User: What is the target, and what does the binder start as?

Expert: The target is an RNHCP domain-containing protein from the Microgenomates group, possibly just one domain of it. The binder is a 73-residue minibinder.

User: Here is the target: MAGFFVGKEVKVKNYDWKYTFEKRKAKAYNREQKAGGFTCSHCKQFIVIDDSMGTAHRNHCNYCLWSKHVDLQKPGDRKATCHGGMQPVGLTFKDEGNDKYGNPRQGELKIVHRCAADLAISTNRIAADDDVDALFNILYAAMSLDHEVVAQLQHADVMLLEANDRKMIEVQLFGK

And the starting binder: QDPEDLSPEEQWLLRRAAHKEAQAFLKARKDGETSETVDEFFARIEGRGPLSSNQREYLARLKIAVAIIYAQQ

Modelled complex:
């Protein structure tokens, strides 16, 4: 099997070099994506996008947890602010239904966002560099949300986590 | 005492089940699929059997969800 043997040295070396090269290409691409970043319209901090931290696709600020859409255009829009931003209003677990044995399963932790302009609700993934204190502040602040917001979330089938869920959230964040 | 031994995940899932049942009931009322009053609904849930602490929590969560949604009408 000369092809396997040459392919093993070349494939193992080319595979190792190609695998390492492809891994370095992905990290370089991620770093190029994170060489830039965006400014949070809410807290005004600069948010670095770092593909090596898995944040290449996040849209929210890791400090204040407000979401930002990078292409907020201003065609005569005097709102150069984040008033149309997505406010973090709480935490939830994604509804994953049942596992293959019929047992209900807990989904991954999500940030619940509510648009300040059109009141749309979304849930978004936690990023690895999200500020843990900010996450827990959102958890506790959700207990004091306006009644109308809580009702809106319930109509949208979003159930908020509460203060006594902290330990379960820590399992999701820290692996236990 | 088995019902009180739910894991945190199971407790969350119990609360989610209560939330979904409240939504289903209120949707059925809005759609005209039931004439059951809110009080009759709660009595039916209580009538399912003796209320363990988990079932009391389920009912409490159910009542809170109904009250919030109902008050917004």

Where do they meet?

Expert: Binder helices 1 and 3 face a site spanning target Phe93 to Gln106 and Met143 to Met168, mostly loops and helices. All structures and binding outcomes here are computed, not measured.

User: The first candidate changes the binder with P8V, H19Y and I68Y. How does it fare?

Expert: It is expected to be a much weaker binder. Originally, binder Pro8 touches target Met168, His19 hydrogen-bonds to target Asp157, and Ile68 rests against target Val150, Ala151 and Gln154. The candidate has no reliable pose. The tyrosines may be too bulky, but no single change can be blamed.

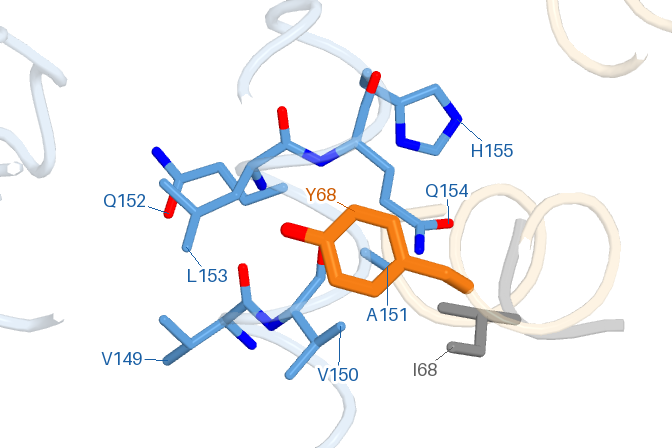
I68Y overlaid on the earlier pose near target Val150, Ala151 and Gln154, with the old side chain gray, the new orange and the target blue. In every panel, a dashed line is a polar contact in that particular model; some don't hold up in repeat predictions, and the text doesn't count them.

User: What about P8V with R16Y and R61N?

Expert: That is computed to be strongly unfavorable, and its placement is uncertain. Binder Arg16 and Arg61 form salt bridges with target Asp95 and Glu162, respectively. Neutral replacements cannot, which may contribute.

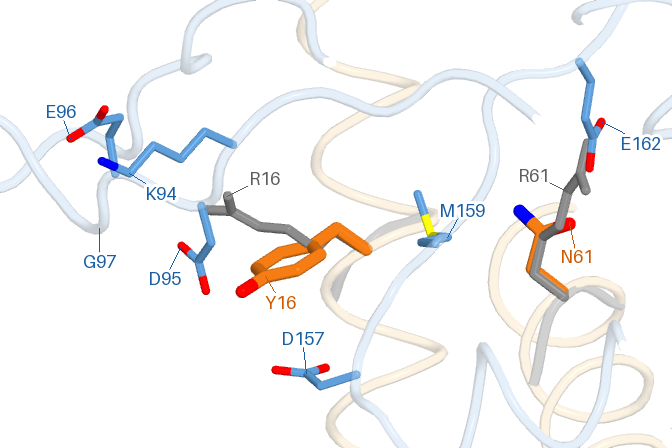
R16Y and R61N on the earlier pose, near target Asp95 and Glu162.

User: And R15Y with I68T?

Expert: A far weaker binder is expected, with no dependable pose. Tyrosine lacks the charge that pairs binder Arg15 with target Glu162 and Asp165, while threonine offers less nonpolar surface than Ile68. Either could matter.

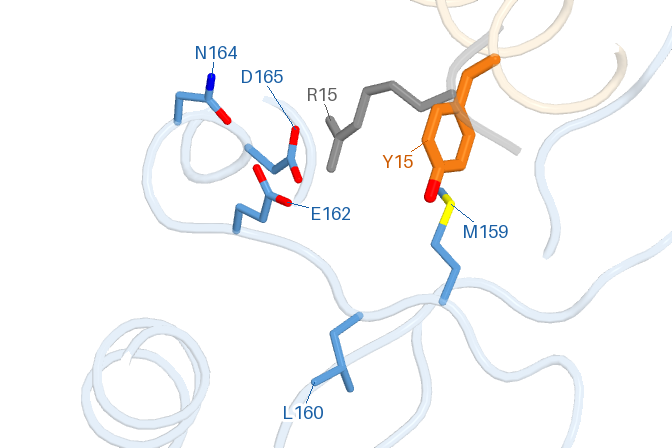
R15Y on the earlier pose, near target Met159, Glu162 and Asp165.

User: How do L13Q and F25Y do?

Expert: The pair is computed to be unfavorable. Binder Leu13 lies against target Pro104 and Arg105, while Phe25 has no lasting target contact. Polar glutamine may suit the proline ring poorly, but the pose is unresolved and the changes are not separated.

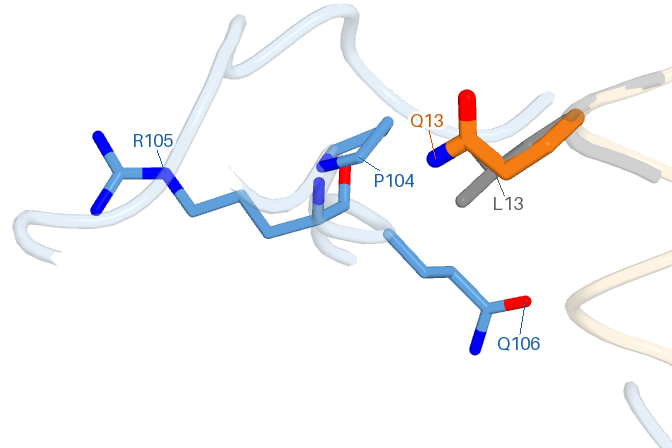
L13Q on the earlier pose, near target Pro104, Arg105 and Gln106.

User: What does R15M do alone?

Expert: It is expected to make a much weaker binder, without a trustworthy pose. Methionine could plausibly lean on target Met159 as binder Arg15 does, but cannot form salt bridges with target Glu162 and Asp165. Tyrosine is also neutral, so charge seems important here.

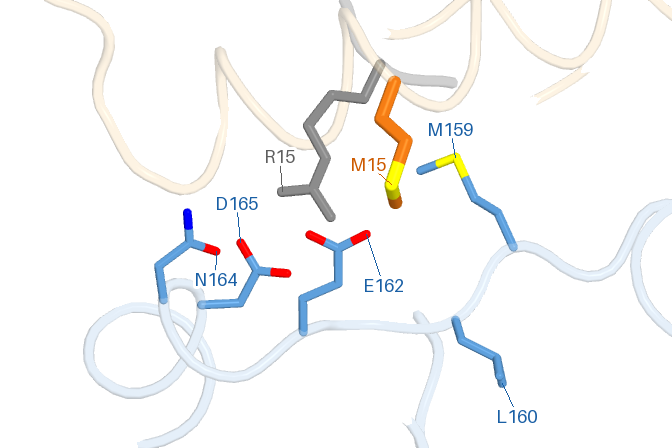
R15M on the earlier pose, near target Met159, Glu162 and Asp165.

User: What about Q23N, S35D and N54S?

Expert: This candidate is expected to be a stronger binder and becomes the best design so far. Like Gln23, binder Asn23 hydrogen-bonds to the backbone of target Gln154, and it adds bonds to that residue's side chain and to Asp157. Binder His19 also gains a bond to Gln154, although Lys20 loses its salt bridge with Asp157.

Positions 35 and 54 make no stable target contact before or after. The shorter amide may fit better, but the credit is shared, and all three changes carry forward.

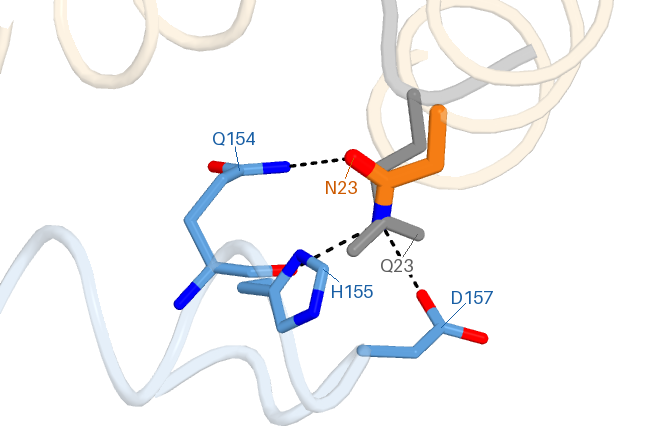
Q23N beside target Gln154, His155 and Asp157.

User: From there, what do H19F, N23R and I69V do?

Expert: They are computed to be highly unfavorable, leaving no credible pose. Binder His19 and Asn23 both hydrogen-bond to target Gln154 and Asp157, and Ile69 touches target Gln154 and His155. The changes remove a polar ring, lengthen one side chain and shorten another, possibly disturbing this whole patch.

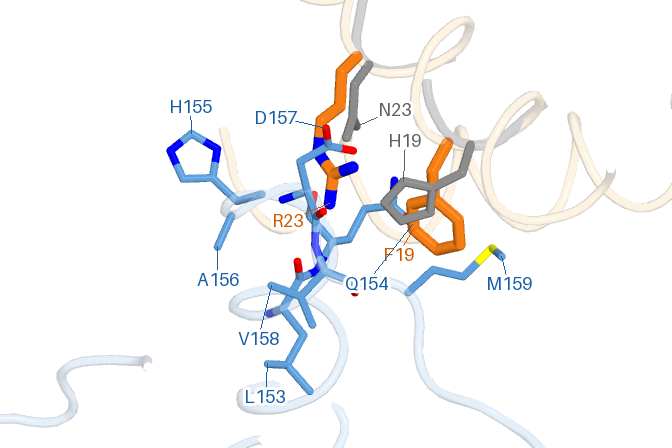
H19F and N23R on the earlier pose, near target Gln154 and Asp157.

User: And just H19F with N23R?

Expert: Again a much weaker binder is expected, and the pose is uncertain, so I69V is not needed for the loss. Phenylalanine's ring cannot replace histidine's hydrogen bonds, and arginine may be too long for asparagine's place.

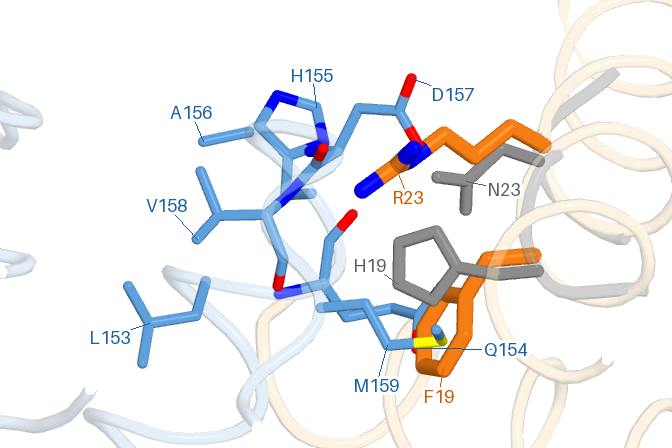
H19F and N23R on the earlier pose, beside target Gln154, His155 and Asp157.

User: What about E9Q?

Expert: This change is computed to be favorable and joins the best design so far. Binder residue 9 sits against target Gln106 as either glutamate or glutamine. A negative charge is gone, but the contacts do not explain the gain.

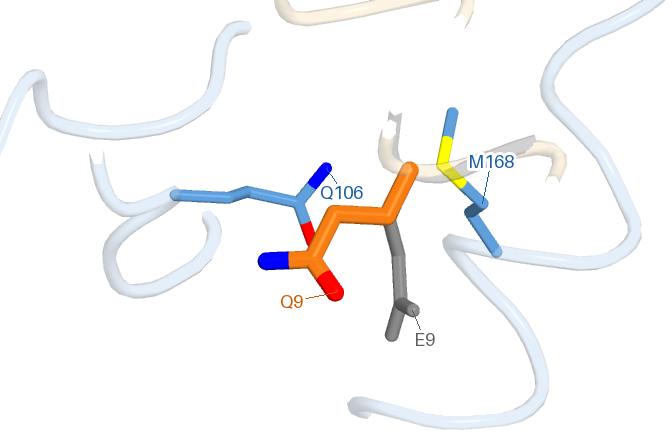
E9Q near target Gln106 and Met168.

User: And Q9E together with L13A?

Expert: A stronger binder is expected, making this the best design so far. The restored binder Glu9 touches target Met168 instead of Gln106. Ala13 keeps leucine's contact with target Pro104 but not Arg105, while binder Trp12 and Arg16 now reach Pro104 too.

Because Q9E undoes the previous change, L13A alone separates this candidate from the earlier Asn23 design, which it also surpasses. The small side chain probably lets helix 1 settle against the target loop.

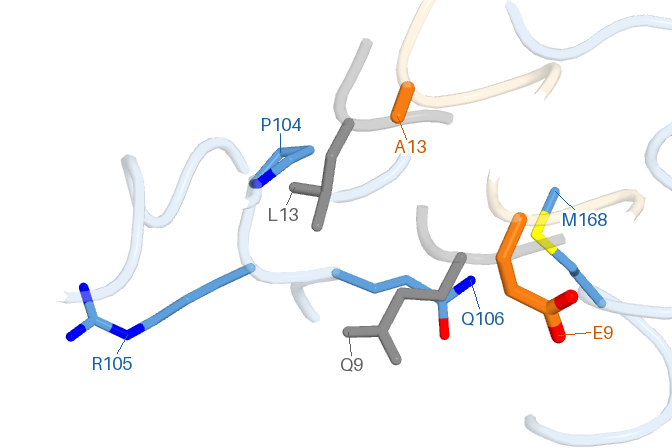
L13A and Q9E near target Pro104, Arg105, Gln106 and Met168.

User: How does I64S fare?

Expert: It is computed to be roughly neutral and is not kept. Binder Ile64 rests on target His147, which serine only grazes, so that contact seems to contribute little.

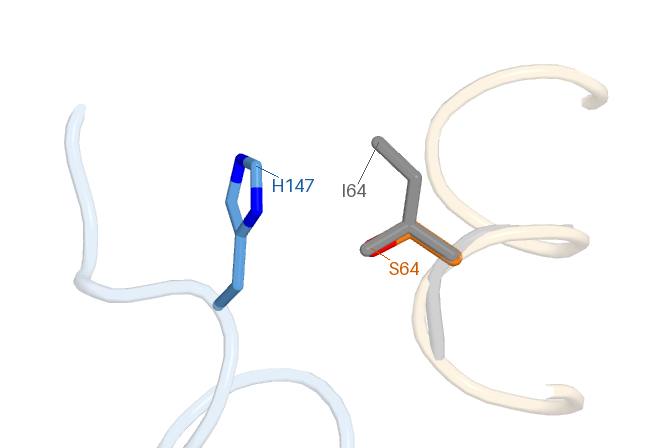
I64S beside target His147.

User: What about P8R, Y58V and L62F?

Expert: Together they are computed to be very unfavorable. Binder Arg8 reaches target Lys167 and Met168, where proline just brushes Met168. Val58 touches target Glu162, replacing tyrosine's glancing contacts, and Phe62 meets target Gln154 as leucine does. Meanwhile, binder Arg15 loses its salt bridge with Glu162. That loss, or repulsion between Arg8 and Lys167, could be responsible.

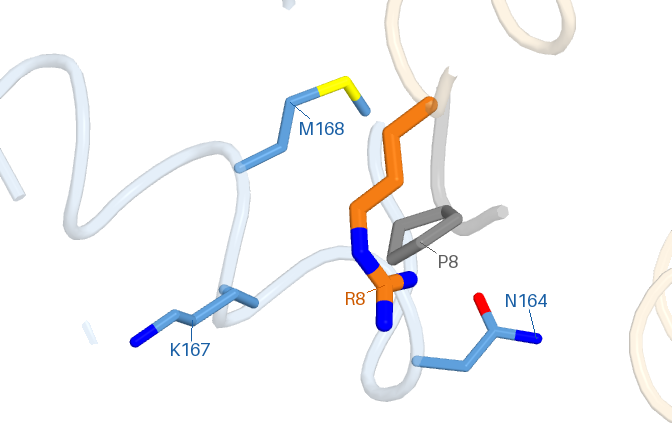
P8R near target Asn164, Lys167 and Met168.

User: And H19F with I69V?

Expert: This candidate is expected to be a far weaker binder and has no reliable pose. Phenylalanine cannot make binder His19's side-chain hydrogen bonds, and valine may cover target Ala151, Gln154 and His155 less well than Ile69.

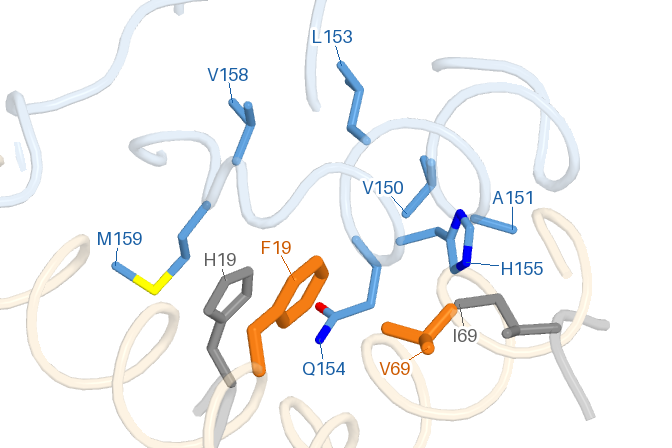
H19F and I69V on the earlier pose, near target Ala151, Gln154, His155 and Met159.

User: What do R16L and L62A do?

Expert: Predicted binding is essentially unchanged, and neither is kept. Binder Leu16 retains arginine's contacts with target Pro104 and Met159, but loses the salt bridge to Asp95 and hydrogen bond to Asn98. Ala62 lets go of target Gln154, and binder Arg61 shifts from target Glu162 to Ala142 and Met143. Nonpolar packing and that shift may offset the losses.

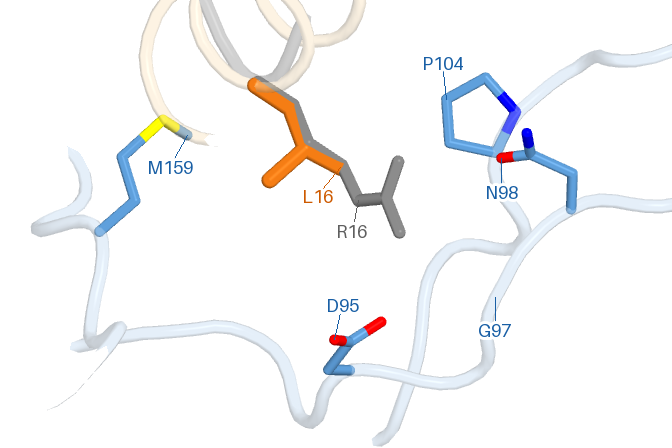
R16L near target Asp95, Asn98, Pro104 and Met159.

User: And R16K?

Expert: It is computed to be strongly unfavorable. Binder Lys16 touches target Asp95 and Met159 but makes neither of arginine's polar bonds, and both it and binder Trp12 lose target Pro104. Leucine also lacks those bonds yet is tolerated alongside L62A, so losing Pro104 may be the better explanation.

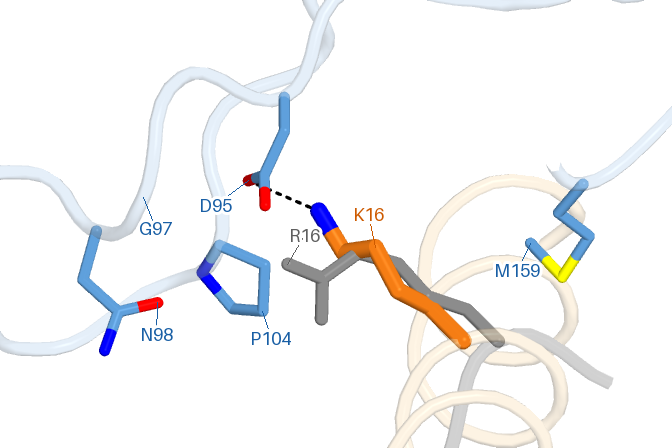
R16K near target Asp95, Asn98, Pro104 and Met159.

User: How about E9K with N23Q?

Expert: Expect a much weaker binder. Binder residue 9 moves from target Met168 to Gln106, and Gln23 keeps asparagine's hydrogen bonds to target Gln154. Binder Trp12 loses target Pro104 and Gln106, and Arg15 no longer rests against Glu162. Helix 1 may be seated less well, though which change causes this is unclear.

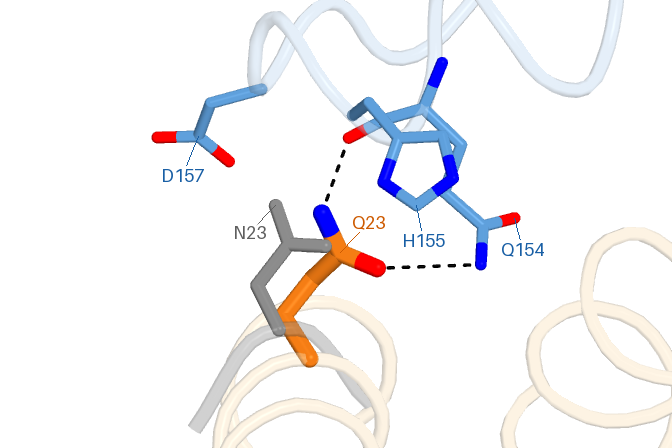
N23Q beside target Gln154, His155 and Asp157.

User: What does L62V do?

Expert: The change is computed to be unfavorable. Unlike leucine, binder Val62 does not reach target Gln154, and binder His19 loses its backbone hydrogen bond to that residue. Ala62 also misses Gln154 yet is tolerated alongside R16L, so reach alone is not the explanation. Valine's poorer fit in helices may contribute.

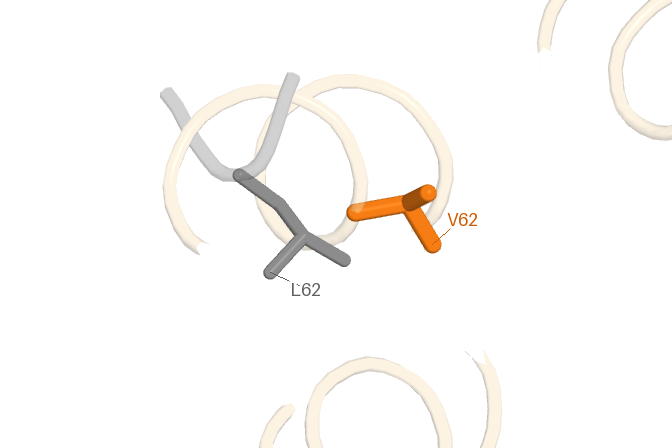
L62V with the old binder overlaid on the new pose, and no target residue close enough to draw.

User: And H19F by itself?

Expert: It is expected to be a weaker binder. Binder Phe19 still lies against target Gln154, Asp157, Val158 and Met159, but histidine's hydrogen bonds vanish, as does binder Lys20's salt bridge with Asp157. This spot apparently wants a polar ring. The larger loss with I69V added suggests that Ile69 matters too.

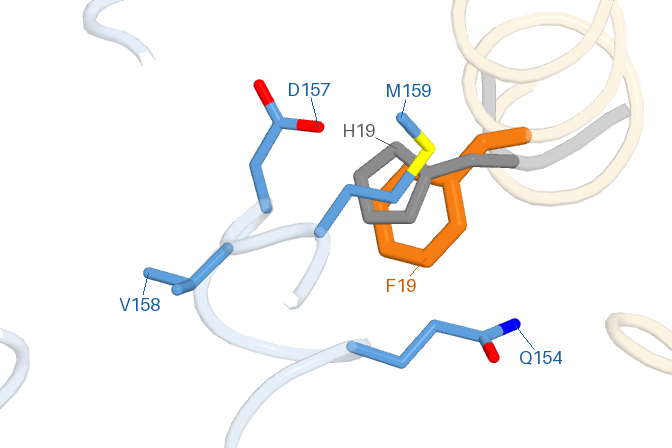
H19F beside target Gln154, Asp157, Val158 and Met159.

User: Which design is best overall?

Expert: The one carrying L13A, Q23N, S35D and N54S. It is expected to be a much stronger binder than the start, and its interface is predicted with confidence.

Its sequence is: QDPEDLSPEEQWALRRAAHKEANAFLKARKDGETDETVDEFFARIEGRGPLSSSQREYLARLKIAVAIIYAQQ

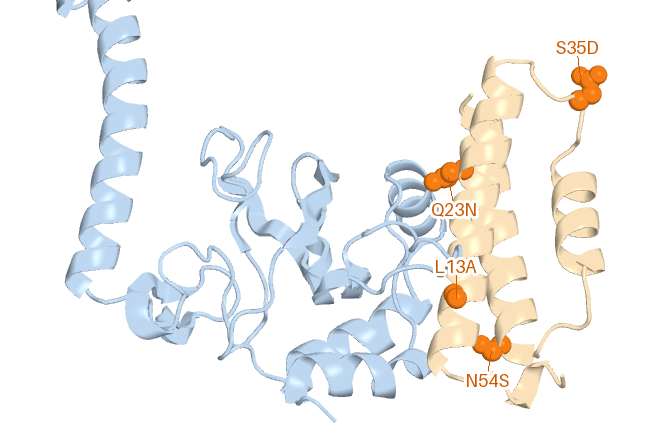
The final complex, with the target pale blue, the binder pale orange and side chains differing from the start as orange spheres.

User: So what does this target want from a binder?

Expert: On binder helix 1, the predictions favor positively charged Arg15 against target Glu162 and Asp165, and hydrogen-bonding His19 against Gln154 and Asp157. They favor small Ala13 beside target Pro104, with Arg16 also reaching that proline. Asn23's short amide appears to suit Gln154, though it is never changed alone. Trp12, never varied, covers target Phe93, Pro104, Met159 and Met168.

On helix 3, the favored design places nonpolar Ala65, Ile68 and Ile69 around target Ala151, while position 64 tolerates serine. The predictions argue against a neutral residue at 15, lysine at 16, phenylalanine at 19 and valine at 62.